Designing a minibinder against cytochrome c4

The surface of cytochrome c4 that this binder covers has two main parts. One is a helix and loop near the start of the chain, rich in alanine and proline. The other is an extended mid-chain loop together with the target's C-terminal end. All structures and outcomes here are computed predictions, and none has been tested by experiment.

Target sequence: MKTLMVSLLLTLGISMTAQAAGDVAAGQSKSMVCAACHGPDGNSPIPNFPKIAGQGERYLIKQLHDIKSGARPVPEMMAFMPGLSDQDIEDLAAYFASQKPVIGAADPALVAAGEALYRGGRLETGLPACTGCHAPDGVGNRQAGFPLLSGQHAAYTLKQLTAFHEGQRTNDGEAMMMRSIASKLSDQDISALATYIEGLH

Starting binder, 87 residues: EIRVRAKNKDDQIDEEAEPMEDYFARNENFYKKLSPKKLLEQMGTILRLYLESLNEVEADDSEDEKEKRRRKIVKVFLKFIKKVLKR

Computed backbone of the complex, before any changes:
């Protein structure tokens, strides 16, 4: 009797204290609803919808929670969010983070301008280089939660930089990190960065 | 080790059809495993969203150019659907 009660309490205690990390296989089984927009492996075929294949797991978890809460308004996704538990978010993030991104291609006319901005910023306006947070090859920083950019659709990148610039996207922390950076970009700068990033690897 | 892939400026490359054809080639096995009903549902959704996205990027295009785009892209989708359903 004591041994059975101790075993039952240990089992319940383990279950109650378990912090479930994301499970790739569980995420894959839950990903069908995502596939129409993001592709079955997260390599979206739709220029306006992001590739999420290989994206940082911490970044994905944060974005899904911010979209669910309304901190990041994304009308196309908000209808799906009530159906996702915290565990579903963890599992989906693990699955897509484990996938391999497909690299796109940049407009050759804008590569030099995009590269100059990405690697060097613009001293005259105090624009920092993107490389400091997103790395020289655009892979981001998984532990810091700075997203992978390499290969992202230019249309999506343009939309997001514009949204930060205009203040429609505000889920960049209390320091307003991306809004501050985007405020220093012209429309031409955004276009050049967006196409450069699509071909970066 | 840092590289930037650049688009080919060859006028013969179809920058609207080729990306979707490449997507279908990469994901053929996934779509072959779907029931016909789920396949058509997925293809219909992707077609609508892809055309909407292309029309937004090329907002200056005439209605004739948009219709030409639609017919071209629909042919790409129908070709793939036929390929998958025969398997």
């Amino acid at each position: 009797m004591k041994t059975l009660m101790v075993s039952l309490l240990l089992t319940l205690g383990i279950s109650m204290t378990a912090q479930a990390a994301g499970d790739v296989a569980a995420g894959q089984s839950k990903s069908m609803v995502c596939a129409a927009c993001h592709g079955p492996d997260g390599n979206s075929p739709i220029p306006n919808f992001p590739k999420i294949a290989g994206q940082g797991e911490r970044y994905l978890i944060k974005q899904l929670h911010d979209i669910k809460s309304g901190a990041r308004p994304v009308p196309e996704m908000m209808a799906f969010m009530p159906g996702l538990s915290d565990q579903d978010i963890e599992d989906l993030a693990a699955y897509f983070a484990s996938q391999k991104p497909v690299i796109g291609a940049a407009d050759p006319a804008l590569v030099a301008a995009g590269e100059a901005l990405y690697r060097g910023g613009r001293l005259e306006t105090g624009l920092p280089a993107c490389t400091g947070c997103h790395a020289p090859d655009g892979v981001g920083n998984r532990q810091a939660g700075f997203p992978l950019l390499s290969g992202q659709h230019a249309a999506y990148t343009l939309k997001q930089l514009t949204a930060f610039h205009e203040g429609q996207r505000t889920n960049d922390g209390e320091a307003m990190m991306m809004r501050s950076i985007a405020s220093k970009l012209s429309d031409q700068d955004i276009s050049a960065l967006a196409t450069y990033i699509e071909g970066l690897h | 080790e840092i590289r930037v892939r650049a688009k080919n400026k060859d006028d013969q490359i179809d920058e609207e059809a080729e990306p979707m054809e490449d997507y279908f080639a990469r994901n053929e096995n996934f779509y072959k495993k779907l029931s016909p009903k789920k396949l058509l549902e997925q293809m219909g959704t992707i077609l609508r969203l892809y055309l909407e996205s292309l029309n937004e990027v090329e907002a200056d295009d005439s209605e004739d150019e948009k219709e030409k785009r639609r017919r071209k892209i629909v042919k790409v989708f129908l070709k793939f659907i036929k390929k998958v359903l025969k398997r």

The binder's first two helices cover the first part, while its N-terminal loop runs along the second, pairing backbone to backbone with target Ala106, Gly199 and His201. Each trial makes substitutions in the best design so far, called the template, and is compared with it.

With V4I/R5M/R26F, predicted binding worsens sharply. In the template, binder Val4 sits against target Val111, Tyr196, Gly199 and Leu200, binder Arg5 hydrogen-bonds to the backbone of target Ile103, and binder Arg26 rests on target Val102. Methionine cannot make that side-chain bond, which may contribute, but the variant cannot be placed reliably and no single substitution can be blamed.

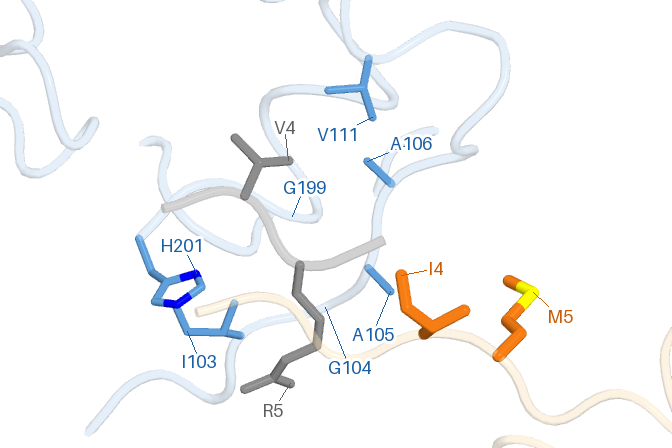
R5M and V4I laid onto the template's pose, with old side chains gray, new ones orange and target residues, including Ile103, Ala105 and Val111, blue. Each close-up shows one of several predicted models, with close polar atoms joined by dashes; the text goes by what most predictions agree on, which may be fewer bonds.

For I2E/V4N/Y50G, the computed verdict is a large loss. Binder Ile2 lies against target Pro136 and Asp137, but neither Glu2 nor Asn4 keeps a lasting contact, and binder Arg3 between them loses its hydrogen bonds to target His201. In the second helix, glycine removes the ring that covers target Ile46 and Pro47. Stripping nonpolar surface from both patches is the likely cost.

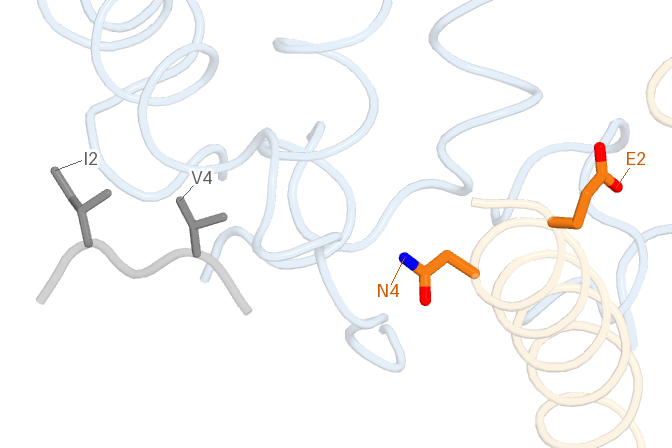
V4N and I2E, with the old binder laid onto the new pose and no target residue near enough to draw.

Predicted affinity after V4Y/F77V stands about level with the template's, and the template is kept. Binder Tyr4 meets target Pro108 and Val111, leaving valine's other partners. The loop's tip shifts, so that binder Ile2 finds target Tyr196 and binder Glu1 takes over the backbone pairing with target His201, perhaps in compensation. Binder position 77, in the third helix, stays out of the interface.

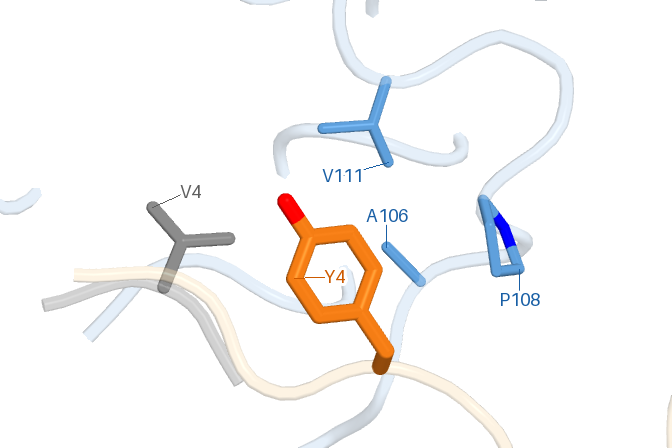
V4Y near target Ala106, Pro108 and Val111, with the old binder laid onto the new pose.

Should Q42M/V57I be adopted, the target is expected to be held more tightly. Both substitutions lie in the binder's second helix. Met42 touches target Ala35 as well as the Ala36 that glutamine reaches, and Ile57 settles against target Pro47 and Ala155, where valine only grazes the latter. Nonpolar side chains with enough reach plausibly suit these small hydrophobic residues, though the two effects cannot be separated. This variant becomes the template.

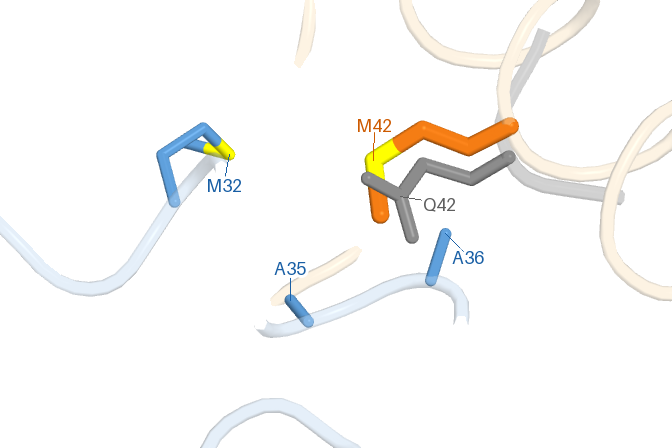
Q42M beside target Met32, Ala35 and Ala36.

The next trial evaluates N27W/E56W, and this binder is predicted to bind far more weakly than the template. Binder Asn27 lies on target Pro40, while binder Glu56 hydrogen-bonds to target Asn48 and forms a salt bridge with target Lys159. Tryptophan removes that charge and adds bulk at both sites, but with no dependable model of the complex, either explanation is conjecture.

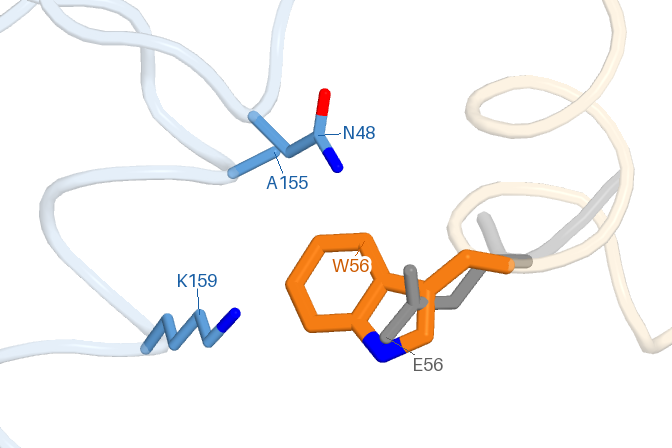
E56W with target Asn48, Ala155 and Lys159.

Modelled binding with R26Y/S53Q falls steeply. The binder's small Ser53 fits against target Pro47 and Asn48, hydrogen-bonding to the latter's backbone and side chain. Glutamine may be too long for that geometry. However, binder Arg26 is replaced too, and the variant's position on the target is uncertain.

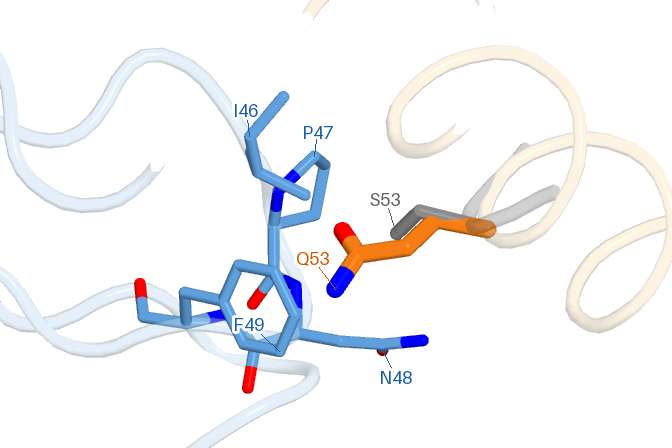
S53Q laid onto the template's pose, by target Ile46, Pro47, Asn48 and Phe49.

On K7R/E63D, the predicted verdict is neutral, so neither is carried forward. Binder Arg7 keeps lysine's contacts, hydrogen-bonds to the backbone of target Ala105, touches target Asp107 and forms a salt bridge with target Glu198. Binder position 63 stays off the target. Extra polar contacts need not help, possibly because water serves exposed groups about as well.

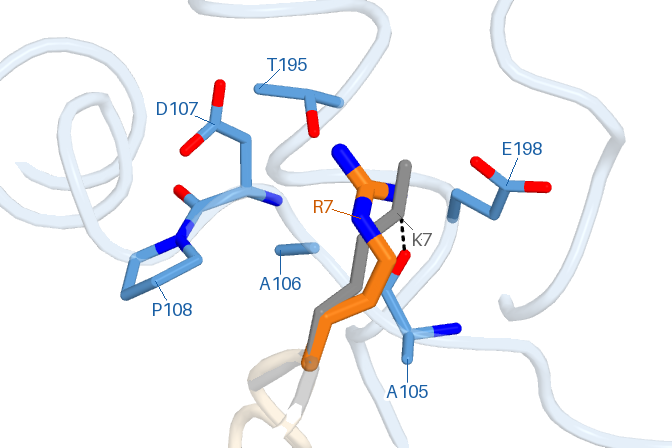
K7R among target Ala105, Ala106, Asp107 and Glu198.

Computed affinity after E1A/I2K/T45W stands below the template's. None of the new side chains holds a stable contact, so binder Ile2's fit against target Pro136 and Asp137 is gone. Binder Arg3 gains a salt bridge to that aspartate, but binder Ile46 leaves target Ala36 and binder Ser53 loses a hydrogen bond to target Asn48. Both patches appear disturbed.

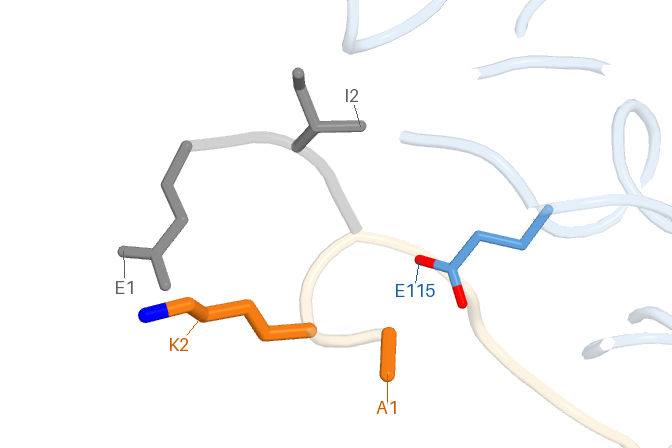
I2K and E1A with target Glu115, the old binder laid onto the new pose.

Should A6V/I46Y be adopted, the predicted hold on the target will be much weaker. Binder Ala6 touches target Pro108, and binder Ile46 touches target Ala36. A tyrosine ring could crowd the second helix's approach, or valine could disturb the loop, but no trustworthy placement emerges to decide between them.

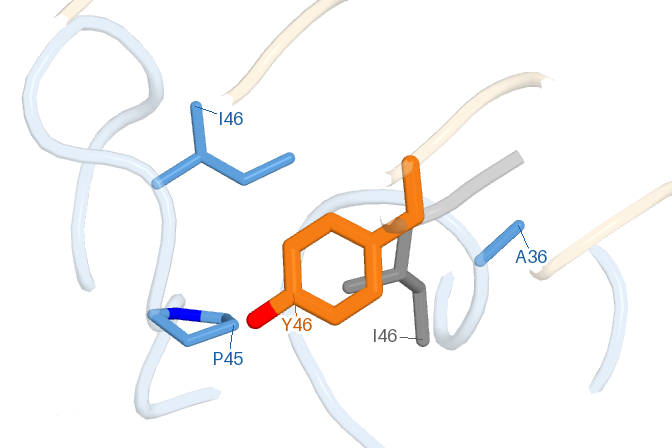
The binder's I46Y near target Ala36, Pro45 and Ile46.

Evaluated with A6V/K9E/K66R, the binder is predicted to bind more strongly than the template. Binder Val6 and Glu9 rest on target Pro108, as their predecessors do, binder Arg66 makes no lasting contact, and binder Val4 loses touch with target Leu200. The contacts do not explain the gain. Valine is evidently acceptable here at position 6, which points to I46Y as the likelier problem in the previous trial. All three substitutions enter the template.

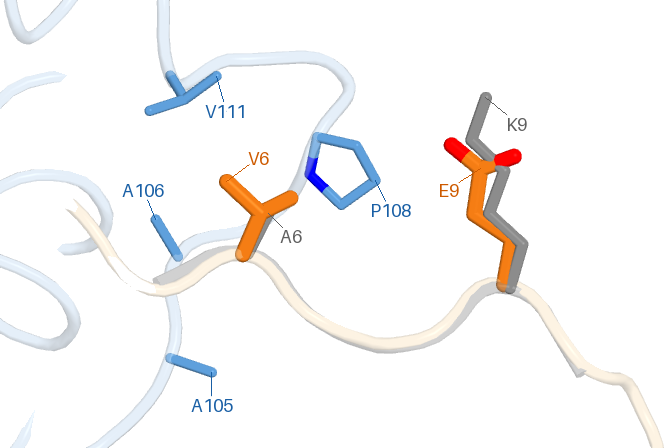
A6V and K9E by target Ala105, Ala106, Pro108 and Val111.

Predicted binding with V4Y/D14E/K86S worsens. Binder position 4 trades target Tyr196 and Gly199 for Pro108 and Val111. Nearby, binder Val6 leaves that proline, binder Arg5 stops leaning on target Ile103, and binder Arg3 loses a backbone hydrogen bond to target His201. The other two substituted positions lie outside the interface, so the ring is probably unsettling the loop.

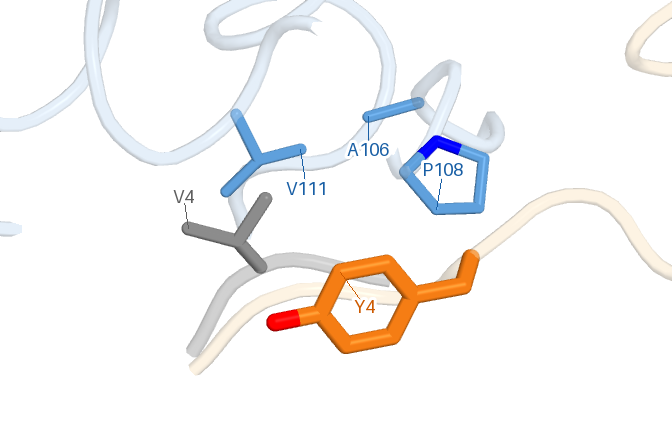
V4Y with target Ala106, Pro108 and Val111, the old binder laid onto the new pose.

V4H/N27M/E56L draws a computed verdict of heavy loss. Binder His4 contacts target Val111 and Tyr196 but not Gly199, and the same Arg3 bond disappears. Binder Met27 reaches target Asp41 as well as Pro40, whereas binder Leu56 cannot hydrogen-bond to target Asn48 and merely brushes it. The lost interactions may outweigh the added contact and the new hydrogen bonds from binder Arg3 and Arg5.

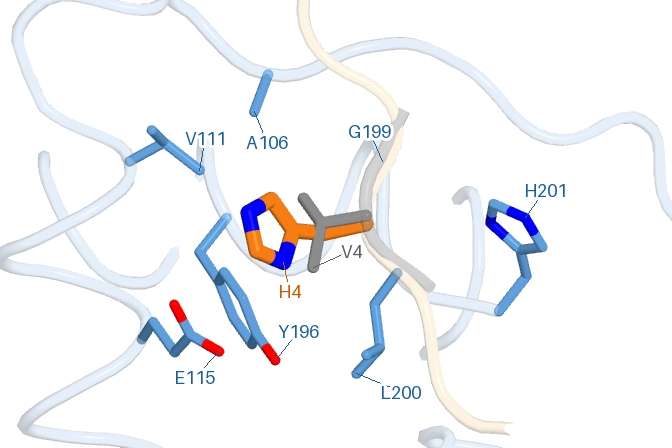
V4H among target Val111, Tyr196, Gly199 and His201.

Expected affinity after V4Y/Y23S/F77V stands far below the template's. In the first helix, binder Tyr23 spans target Gly39, Pro40 and Pro45, while serine reaches only Pro45. Aromatic rings lie well against prolines, so losing this one plausibly matters. Binder Tyr4, here against target Val111, Glu115 and Tyr196, may share the blame, and new polar contacts from binder Arg26 do not rescue the design.

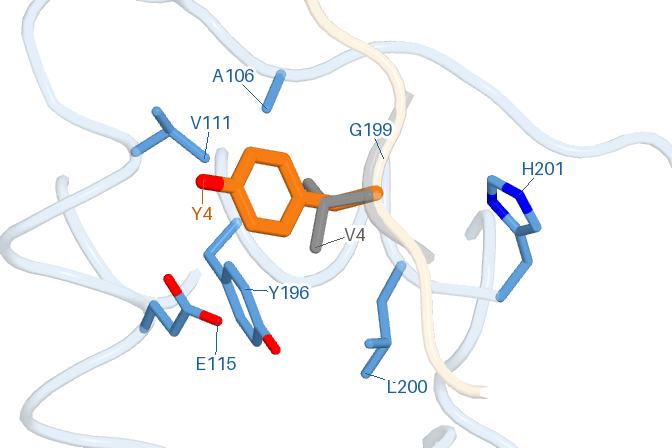
V4Y beside target Val111, Glu115 and Tyr196.

Should V4Y/E58F be adopted, the target is predicted to be held more weakly. Binder Phe58 finds no stable partner. Binder Tyr4 turns to target Pro108 and Val111, and binder Val6 and Glu9 both lose that proline, as though the ring displaces them. The backbone bond from binder Arg3 is missing again.

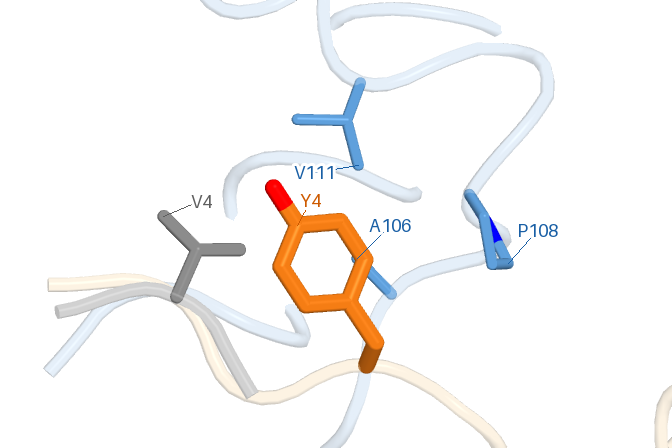
V4Y by target Ala106, Pro108 and Val111, with the old binder laid onto the new pose.

Evaluated with V4Y/E15M, the binder is modelled as binding more weakly than the template. Binder position 15 stays off the target, and Tyr4 lies against target Val111, Glu115 and Tyr196, so competition for target Pro108 cannot be the whole story. Every Tyr4 variant of this template loses position 4's contact with target Gly199 and a backbone bond from binder Arg3 to target His201. The earlier neutral result may reflect a loop, then carrying Ala6 and Lys9, that could rearrange to compensate.

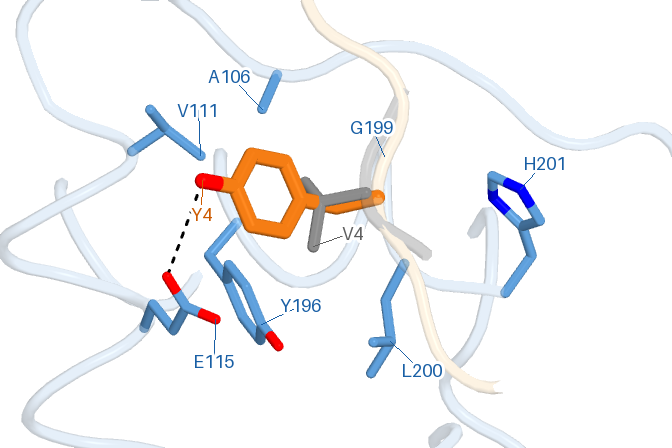
V4Y among target Val111, Glu115, Tyr196 and His201.

The best design overall carries A6V/K9E/Q42M/V57I/K66R. It is predicted to bind far better than the starting design, and its interface is modelled with confidence.

Final sequence: EIRVRVKNEDDQIDEEAEPMEDYFARNENFYKKLSPKKLLEMMGTILRLYLESLNEIEADDSEDEREKRRRKIVKVFLKFIKKVLKR

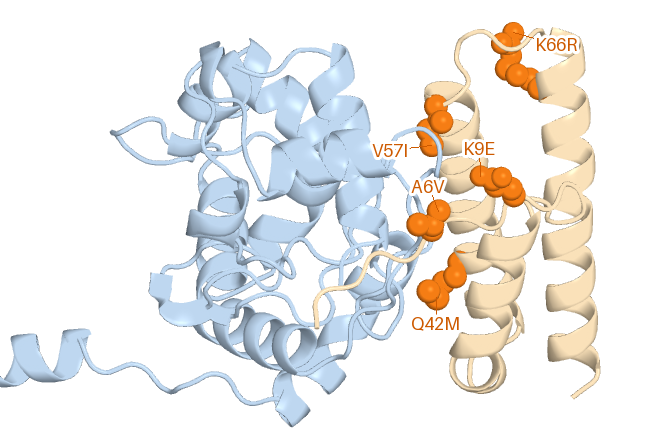
The final complex, with the target pale blue, the binder pale orange and side chains that differ from the start as orange spheres.

The predictions favor a binder whose N-terminal loop keeps its backbone pairing, through Arg3, Arg5 and Lys7, with target His201, Gly199 and Ala106. They favor modest nonpolar side chains in between: Ile2 on target Pro136, Val4 on target Tyr196 and Gly199, and Val6, with Glu9 nearby, on target Pro108. On the binder's helices, they favor aromatic Tyr23 and Tyr50 over the target's prolines, aliphatic Met42, Ile46 and Ile57 against its alanines, and polar Ser53 and Glu56 bonding to its Asn48.

Because substitutions come in groups, the cautions are inferences. The predictions argue against rings at binder position 4, charge at 2, much smaller residues at 23 and 50, added bulk at 27, 46 and 53, and nonpolar replacements at 56. They favor small extensions of hydrophobic contact that leave the existing hydrogen bonds largely in place.